Tuning a minibinder against a HAD hydrolase

The target is a family IA HAD hydrolase from Bacillota, or possibly one domain of it: MYQYVFFDLDGTLTDSQEGVLECVRYAIEAMGRPLPEDRNLLKFIGPPLQNSFMQYCGLSREEAQEALRLFREQYVPVGQFKNRPAPGIADMMGRLKARGLTLALASSKAESQCVSICERFGFAPHLAVIAGSSESRDQSKADVIREAMARLGLTDPRRALMVGDRKYDVEGAGACGMDCAGVEFFGYAPPGELEAAGAVTVVGTVAELEAFILAHSGADT

The starting design is a 92-residue minibinder: MSYEVDEETIKFLREALKIEKAVKELNLSPEEALEEMKKRLKKLLEEFPDFEASLKLKEDRDGNAFIILYIRKDGGLKIVQQLIIFHRRRRQ

Modelled complex:
């Protein structure tokens, strides 16, 4: 039975693909480099952007750092406003909290941006912890999950459920001994990816997610 | 999908990023950077009378500090934007 629910942000609580990819294109073009094929461009959603710039654009580490600077230059004034919350997700979070569940964010996105997005979309009042990646350390998804656990004083990962939209969420949760529910709200993952990674369920709607959480939560009402 | 944010807000945020870059290059403490950003933001707001904005300095449990910009336009639009992050020094 779960008493804690950890959420990924991009692709889980929010549909961020349009704004992110626009700013990736902006950065690559500003550096005078050819755009990767659309198939590879879509792979920028999920993993750390620096790694994706290096892998799919052939950038050095220094060039990827410049690409990140250019990405932010467009993302802050423009790209972030193309982000949308999953319909009904903030209301679901409020109902889960009212049932006595403790909610947290665990995202590979920079923590400062996680805070901003969660405040803008009304997630923050429902979250006990907003754990994003540190700009002072390289962190895996598992590292961010462990950070959220530490901030909550949670030592037994079996009491928590991770909710994510990509195999990285499932694998990161698994590395911590934590179950992961997969969501397919926006179709970011290839078909079957979440199941193959070992998600304990895969749901397509916010209502289905809420039903699963309530059926498997140990929180008293 | 179309833009929901207006061009004046885009311009304001771009100017805020220029302020961030300029202040970051001064290598100030978090508190000094906050005060310098407040001075520059006050001047910027003179050119953007429909905007109200304020800055807050926050610190996380790891000792990282960050400056958050809170923006309102004509009492309706609300934006929270993190600007400067000051990374914690390695603990001993």
């Amino acid at each position: 039975m779960y008493q804690y629910v950890f959420f990924d942000l991009d692709g889980t609580l929010t549909d961020s693909q349009e704004g992110v990819l626009e700013c990736v294109r902006y950065a690559i073009e500003a550096m005078g480099r050819p755009l990767p094929e659309d198939r590879n461009l879509l792979k920028f959603i999920g993993p750390p952007l620096q790694n994706s710039f290096m892998q799919y654009c052939g950038l050095s580490r220094e060039e990827a750092q410049e690409a990140l600077r250019l990405f932010r230059e467009q993302y802050v004034p423009v790209g972030q406003f193309k982000n949308r919350p999953a319909p009904g997700i903030a209301d679901m979070m409020g109902r889960l909290k009212a049932r006595g569940l403790t909610l947290a964010l665990a995202s590979s996105k920079a923590e400062s941006q996680c805070v901003s997005i969660c405040e803008r979309f009304g997630f923050a009042p429902h979250l006990a912890v907003i754990a994003g990646s540190s700009e002072s350390r390289d962190q895996s998804k598992a590292d961010v999950i462990r950070e959220a656990m530490a901030r909550l004083g949670l030592t037994d990962p079996r009491r928590a459920l991770m909710v994510g939209d990509r195999k990285y969420d499932v694998e990161g949760a698994g590395a911590c001994g934590m179950d992961c529910a997969g969501v397919e709200f926006f179709g970011y993952a290839p078909p079957g990816e979440l199941e193959a990674a070992g998600a304990v369920t895969v749901v397509g709607t916010v209502a289905e997610l809420e039903a699963f959480i309530l059926a498997h939560s140990g929180a008293d009402t | 999908m179309s833009y929901e944010v207006d061009e004046e807000t885009i311009k304001f945020l771009r100017e805020a990023l220029k302020i961030e870059k300029a202040v970051k290059e001064l290598n100030l403490s978090p508190e000094e950077a906050l005060e310098e950003m407040k001075k520059r933001l006050k001047k910027l707001l003179e050119e953007f009378p429909d905007f109200e904005a304020s800055l807050k300095l926050k610190e996380d449990r790891d000792g990282n500090a960050f400056i958050i910009l809170y923006i309102r336009k004509d009492g309706g639009l609300k934006i929270v934007q993190q600007l400067i992050i000051f990374h914690r020094r390695r603990r001993q």

The site includes a largely hydrophobic patch at target V76, P77, V78 and F81, the charged R72 nearby, and a polar loop around S136. The binder lays its first helix on the patch and runs its third strand from there toward the loop.

Nothing here is measured in a lab: the structures are predicted, and each effect is judged by computation. Every candidate is built on and compared with the best design so far, the incumbent.

The first candidate is E4R, at a binder loop residue with no steady target contact. Introduced into the starting design, it produces a large predicted loss in binding. The binder can no longer be placed reliably, and the contacts do not explain why.

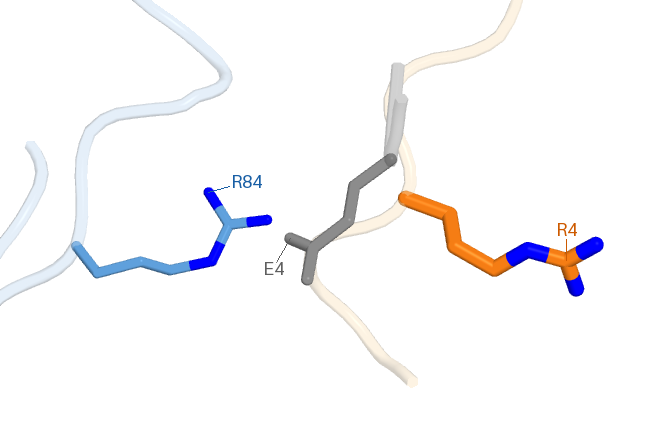
E4R overlaid on the earlier pose near target R84, with the old side chain gray, the new one orange and the target blue. Each close-up shows one of several predicted models, with close polar atoms joined by dashes; the text follows the consensus of the predictions, so the two can differ.

Next, E4Y is paired with H87N, which replaces a loop histidine resting against target S136. Carrying both, the binder is expected to attach much less firmly. No dependable pose emerges, and neither mutation can be blamed alone.

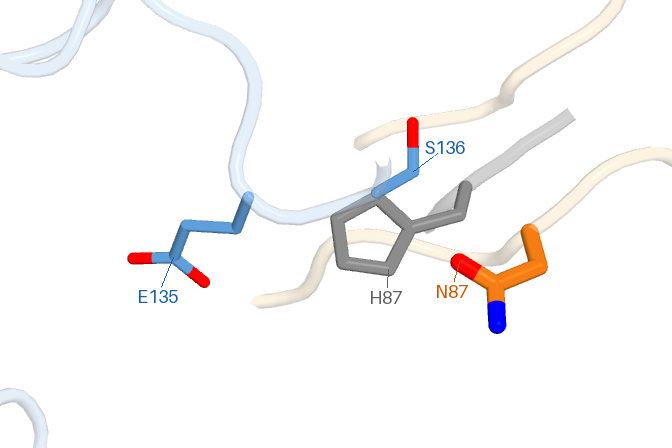
H87N beside target E135 and S136.

R14W changes a first-helix arginine that lies against target P77. If the binder acquires it, the complex is predicted to be less stable. Tryptophan still meets P77, but the pose shifts and binder Y3 trades target K82 for R120. The rigid ring may fit less easily than a flexible chain.

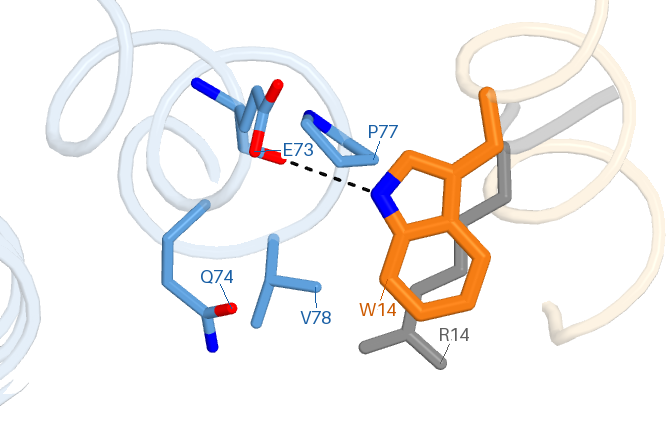
R14W with target E73, Q74, P77 and V78.

R61K alters a binder loop arginine close to another positive charge, target R151. Its predicted effect on binding is favorable, and it becomes the incumbent. The lysine only grazes target Q139 and E147, while binder Q82 gains hydrogen bonds to R72 and E135. A slimmer positive group may be easier to accommodate near R151.

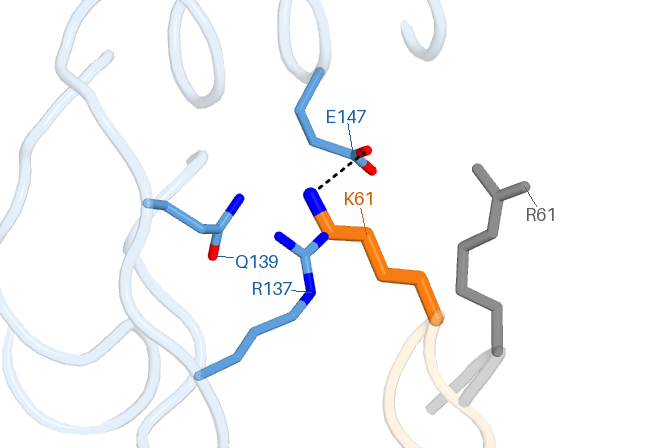
R61K with target R137, Q139 and E147, the old binder overlaid on the new pose.

V5Y enlarges a binder loop valine that touches target F81. Added to the incumbent, it produces a large loss in computed binding. The pose becomes uncertain, perhaps because tyrosine is too big for the space beside F81.

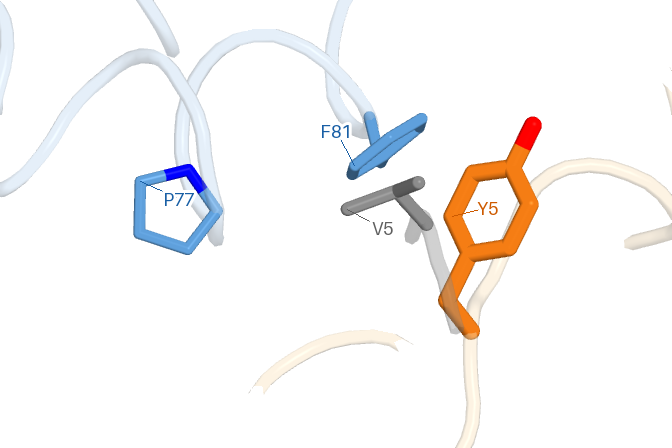
V5Y near target P77 and F81.

H87Y returns to the histidine against target S136. With this mutation, the binder is predicted to attach more firmly, so it is kept. Tyrosine holds the same contact, binder D60 and I85 gain contacts with S136, and binder F66 meets E135. The larger ring plausibly helps seat this region on the target loop.

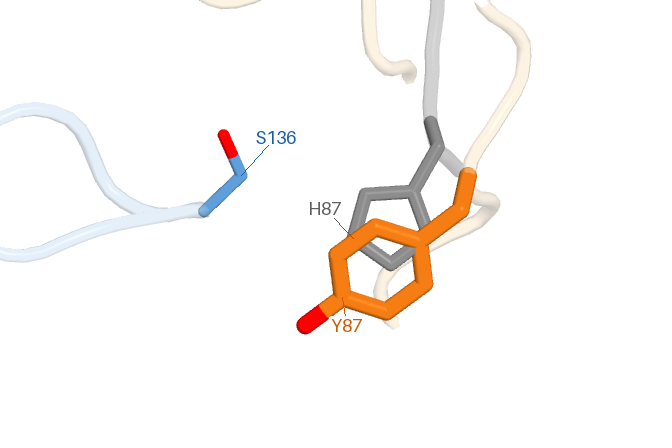
H87Y beside target S136.

M1G and V80T arrive together. Binder M1 leans on target R84, while V80, in the third strand, touches S112 and S116 and makes a backbone hydrogen bond to the latter. With both changes, the modelled complex is more stable, and both carry forward. Glycine merely brushes R84 and P85, and T80 makes a backbone hydrogen bond to Q113. Threonine may suit these polar neighbors, but its share of the gain is unknown.

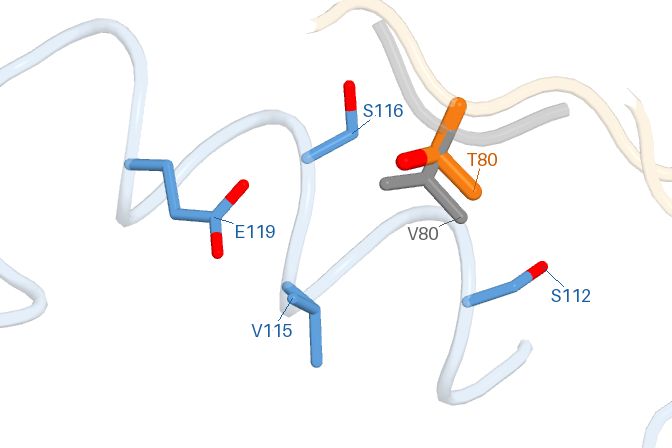
V80T with target S112, V115, S116 and E119.

T80V and Q82P change strand residues that make backbone hydrogen bonds to target Q113 and R72, respectively. Their predicted effect is strongly detrimental, leaving no trustworthy pose. Proline is the likelier cause, since it lacks a backbone NH and disrupts strands, whereas valine was tolerated earlier. The pair does not prove it.

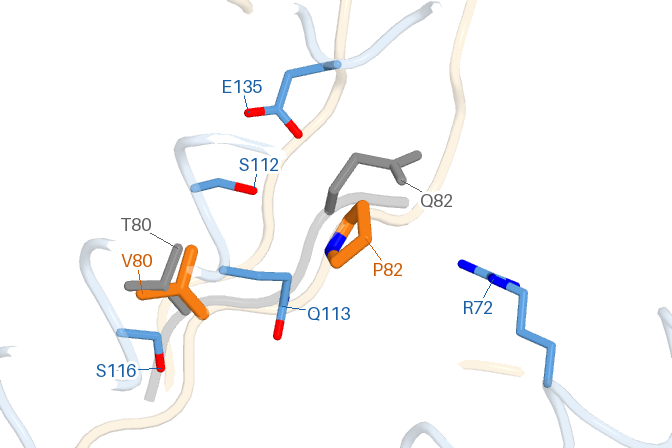
Q82P and T80V overlaid on the earlier pose, with target R72, S112, Q113, S116 and E135.

E20S replaces the first-helix glutamate that forms a salt bridge with target R72. In the incumbent, it produces a predicted loss in binding. Serine makes no lasting contact, the pose shifts, and binder L17 loses target E73. The charge pair probably helps position the helix.

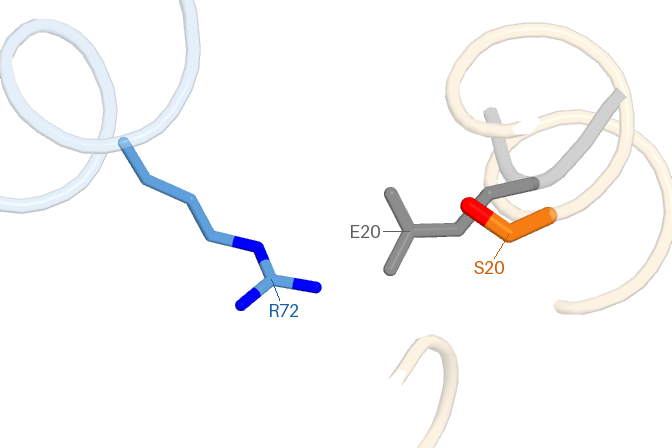
E20S near target R72.

K61T changes a lysine that by now forms a salt bridge with target E111, hydrogen-bonds to Q139 and the G132 backbone, and touches S134, though it sits near R151. Carrying threonine, the binder is expected to attach much less firmly. Its placement is unresolved, and a short, neutral side chain presumably cannot serve those partners.

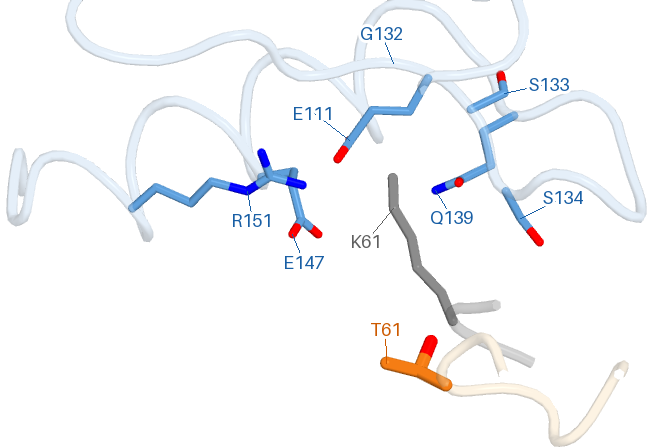
K61T overlaid on the earlier pose, with target E111, G132, S134, Q139 and R151.

I85V trims a third-strand isoleucine resting on target S136. Should the binder acquire it, the complex is predicted to be far less stable. No clear pose remains. Close packing may matter here, though that contact hardly explains so large a cost for one carbon.

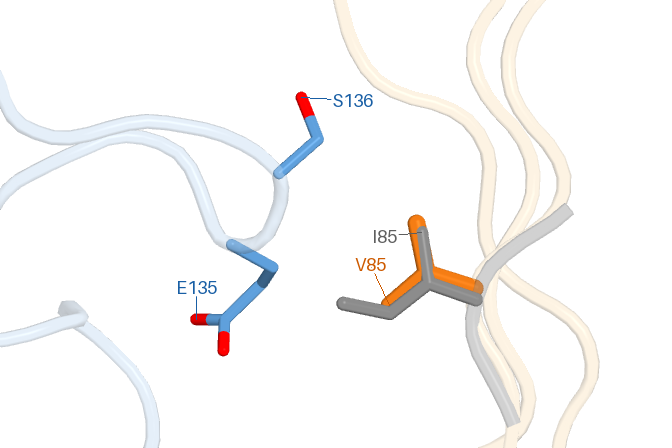
I85V overlaid on the earlier pose beside target E135 and S136.

K78I replaces a binder loop lysine that only skims target E119. The computed effect on binding is strongly detrimental, with no reliable placement. So faint a contact offers little explanation, although a branched hydrophobic residue might disturb the loop itself.

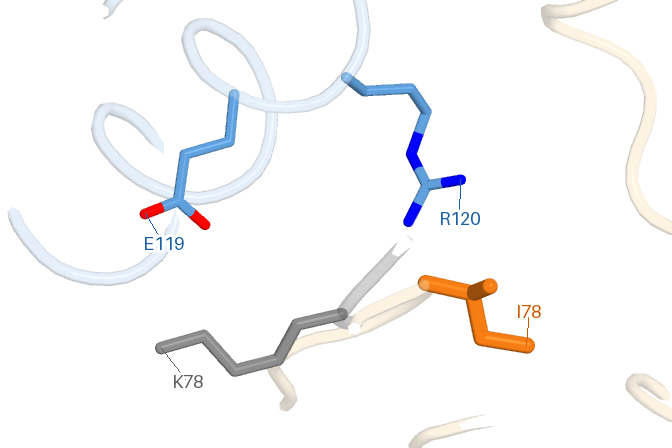
K78I overlaid on the earlier pose near target E119 and R120.

Q81V changes a third-strand glutamine that lies against target V76 and hydrogen-bonds to Q80. Introduced into the incumbent, it produces a large predicted loss in binding. The binder adopts a different pose, with valine against target V203 and E208, outside the site. Glutamine's reach and hydrogen bond probably help anchor the strand.

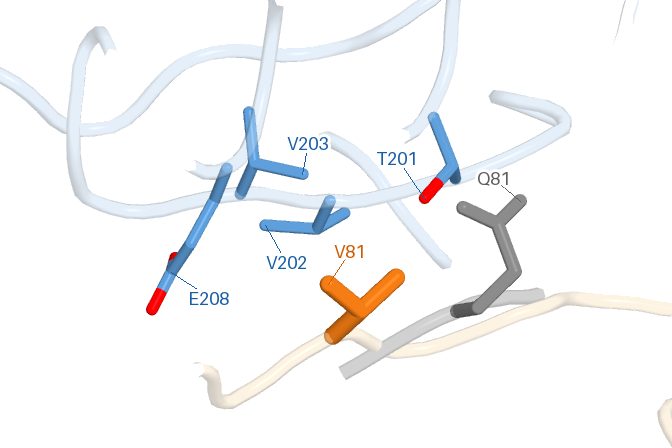
Q81V with target T201, V202, V203 and E208, the old binder overlaid on the new pose.

D60R reverses the charge of a first-strand aspartate that hydrogen-bonds to target S134 and S136 and touches E135. With it, the binder is predicted to attach less firmly. The pose changes and arginine finds no steady partner, suggesting that this loop prefers a small hydrogen-bond acceptor.

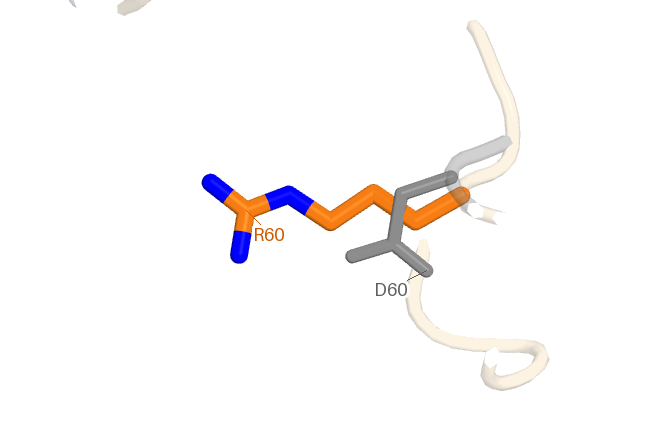
D60R, the old binder overlaid on the new pose, with no target residue close enough to draw.

L77V shortens a binder loop residue against target R120, and its companion Q81E puts a charge on the residue that meets V76 and Q80. Given both, the complex is expected to be less stable. V77 still touches R120, while E81 keeps V76 and exchanges the Q80 hydrogen bond for a salt bridge with R72. That may be a poor trade, but the two effects cannot be separated.

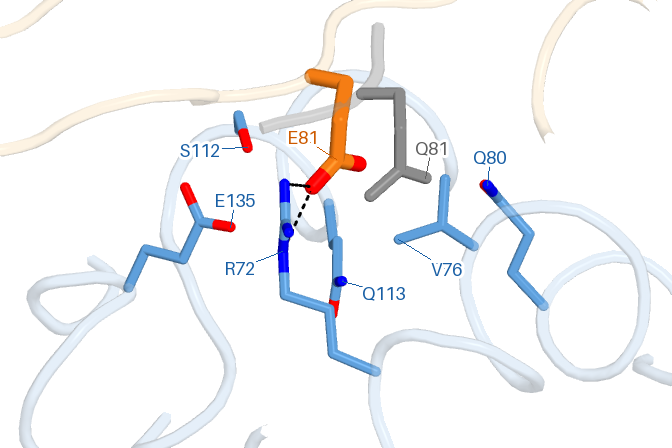
Q81E with target R72, V76, Q80, S112, Q113 and E135.

K61S revisits the lysine that reaches target E111, G132, S134 and Q139. Its predicted effect is strongly detrimental. Serine holds no steady contact, the pose shifts, and binder D60 and D62 lose some contacts with the target loop. As with threonine, the missing length and charge are the likely cause.

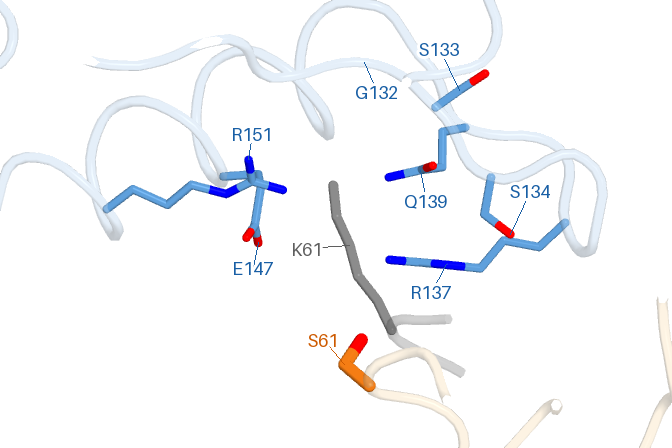
K61S among target G132, S134, R137, Q139 and R151.

I10F replaces a first-helix isoleucine nestled against target P77 and V78. Placed in the incumbent, it produces a large loss in modelled binding. Phenylalanine touches the same residues, so the contacts leave the loss unexplained, though the ring may be a poorer fit.

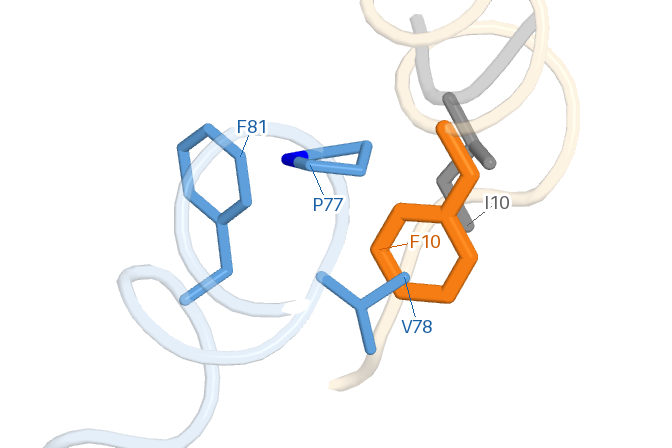
I10F with target P77, V78 and F81.

The best design overall carries M1G, R61K, V80T and H87Y. Its interface is modelled with confidence, and it is predicted to bind far better than the start: GSYEVDEETIKFLREALKIEKAVKELNLSPEEALEEMKKRLKKLLEEFPDFEASLKLKEDKDGNAFIILYIRKDGGLKITQQLIIFYRRRRQ

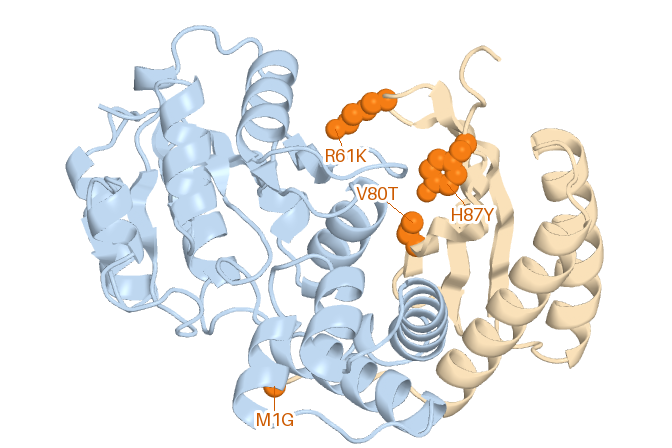
The final complex, with the target pale blue, the binder pale orange and side chains that differ from the start as orange spheres.

On the target's hydrophobic patch, the predictions favor aliphatic side chains at binder V5, I10, L13, L17 and I79, with aromatic Y3 against target F81, R120 and F121. Nearby, they favor an acid at binder position 20 for target R72, glutamine at 81 for target Q80, and a strand backbone free to hydrogen-bond at 80 and 82. At the target's polar loop, the preferred binder offers aspartates at 60 and 62, lysine at 61, isoleucine at 85 and tyrosine at 87. Some of these, including Y3 and D62, are supported only by modelled contacts.

The predictions argue against bulky aromatics at binder positions 5, 10 and 14, shortening the side chains now at 20, 61, 81 and 85, arginine at 4 or 60, isoleucine at 78, and probably proline in the third strand.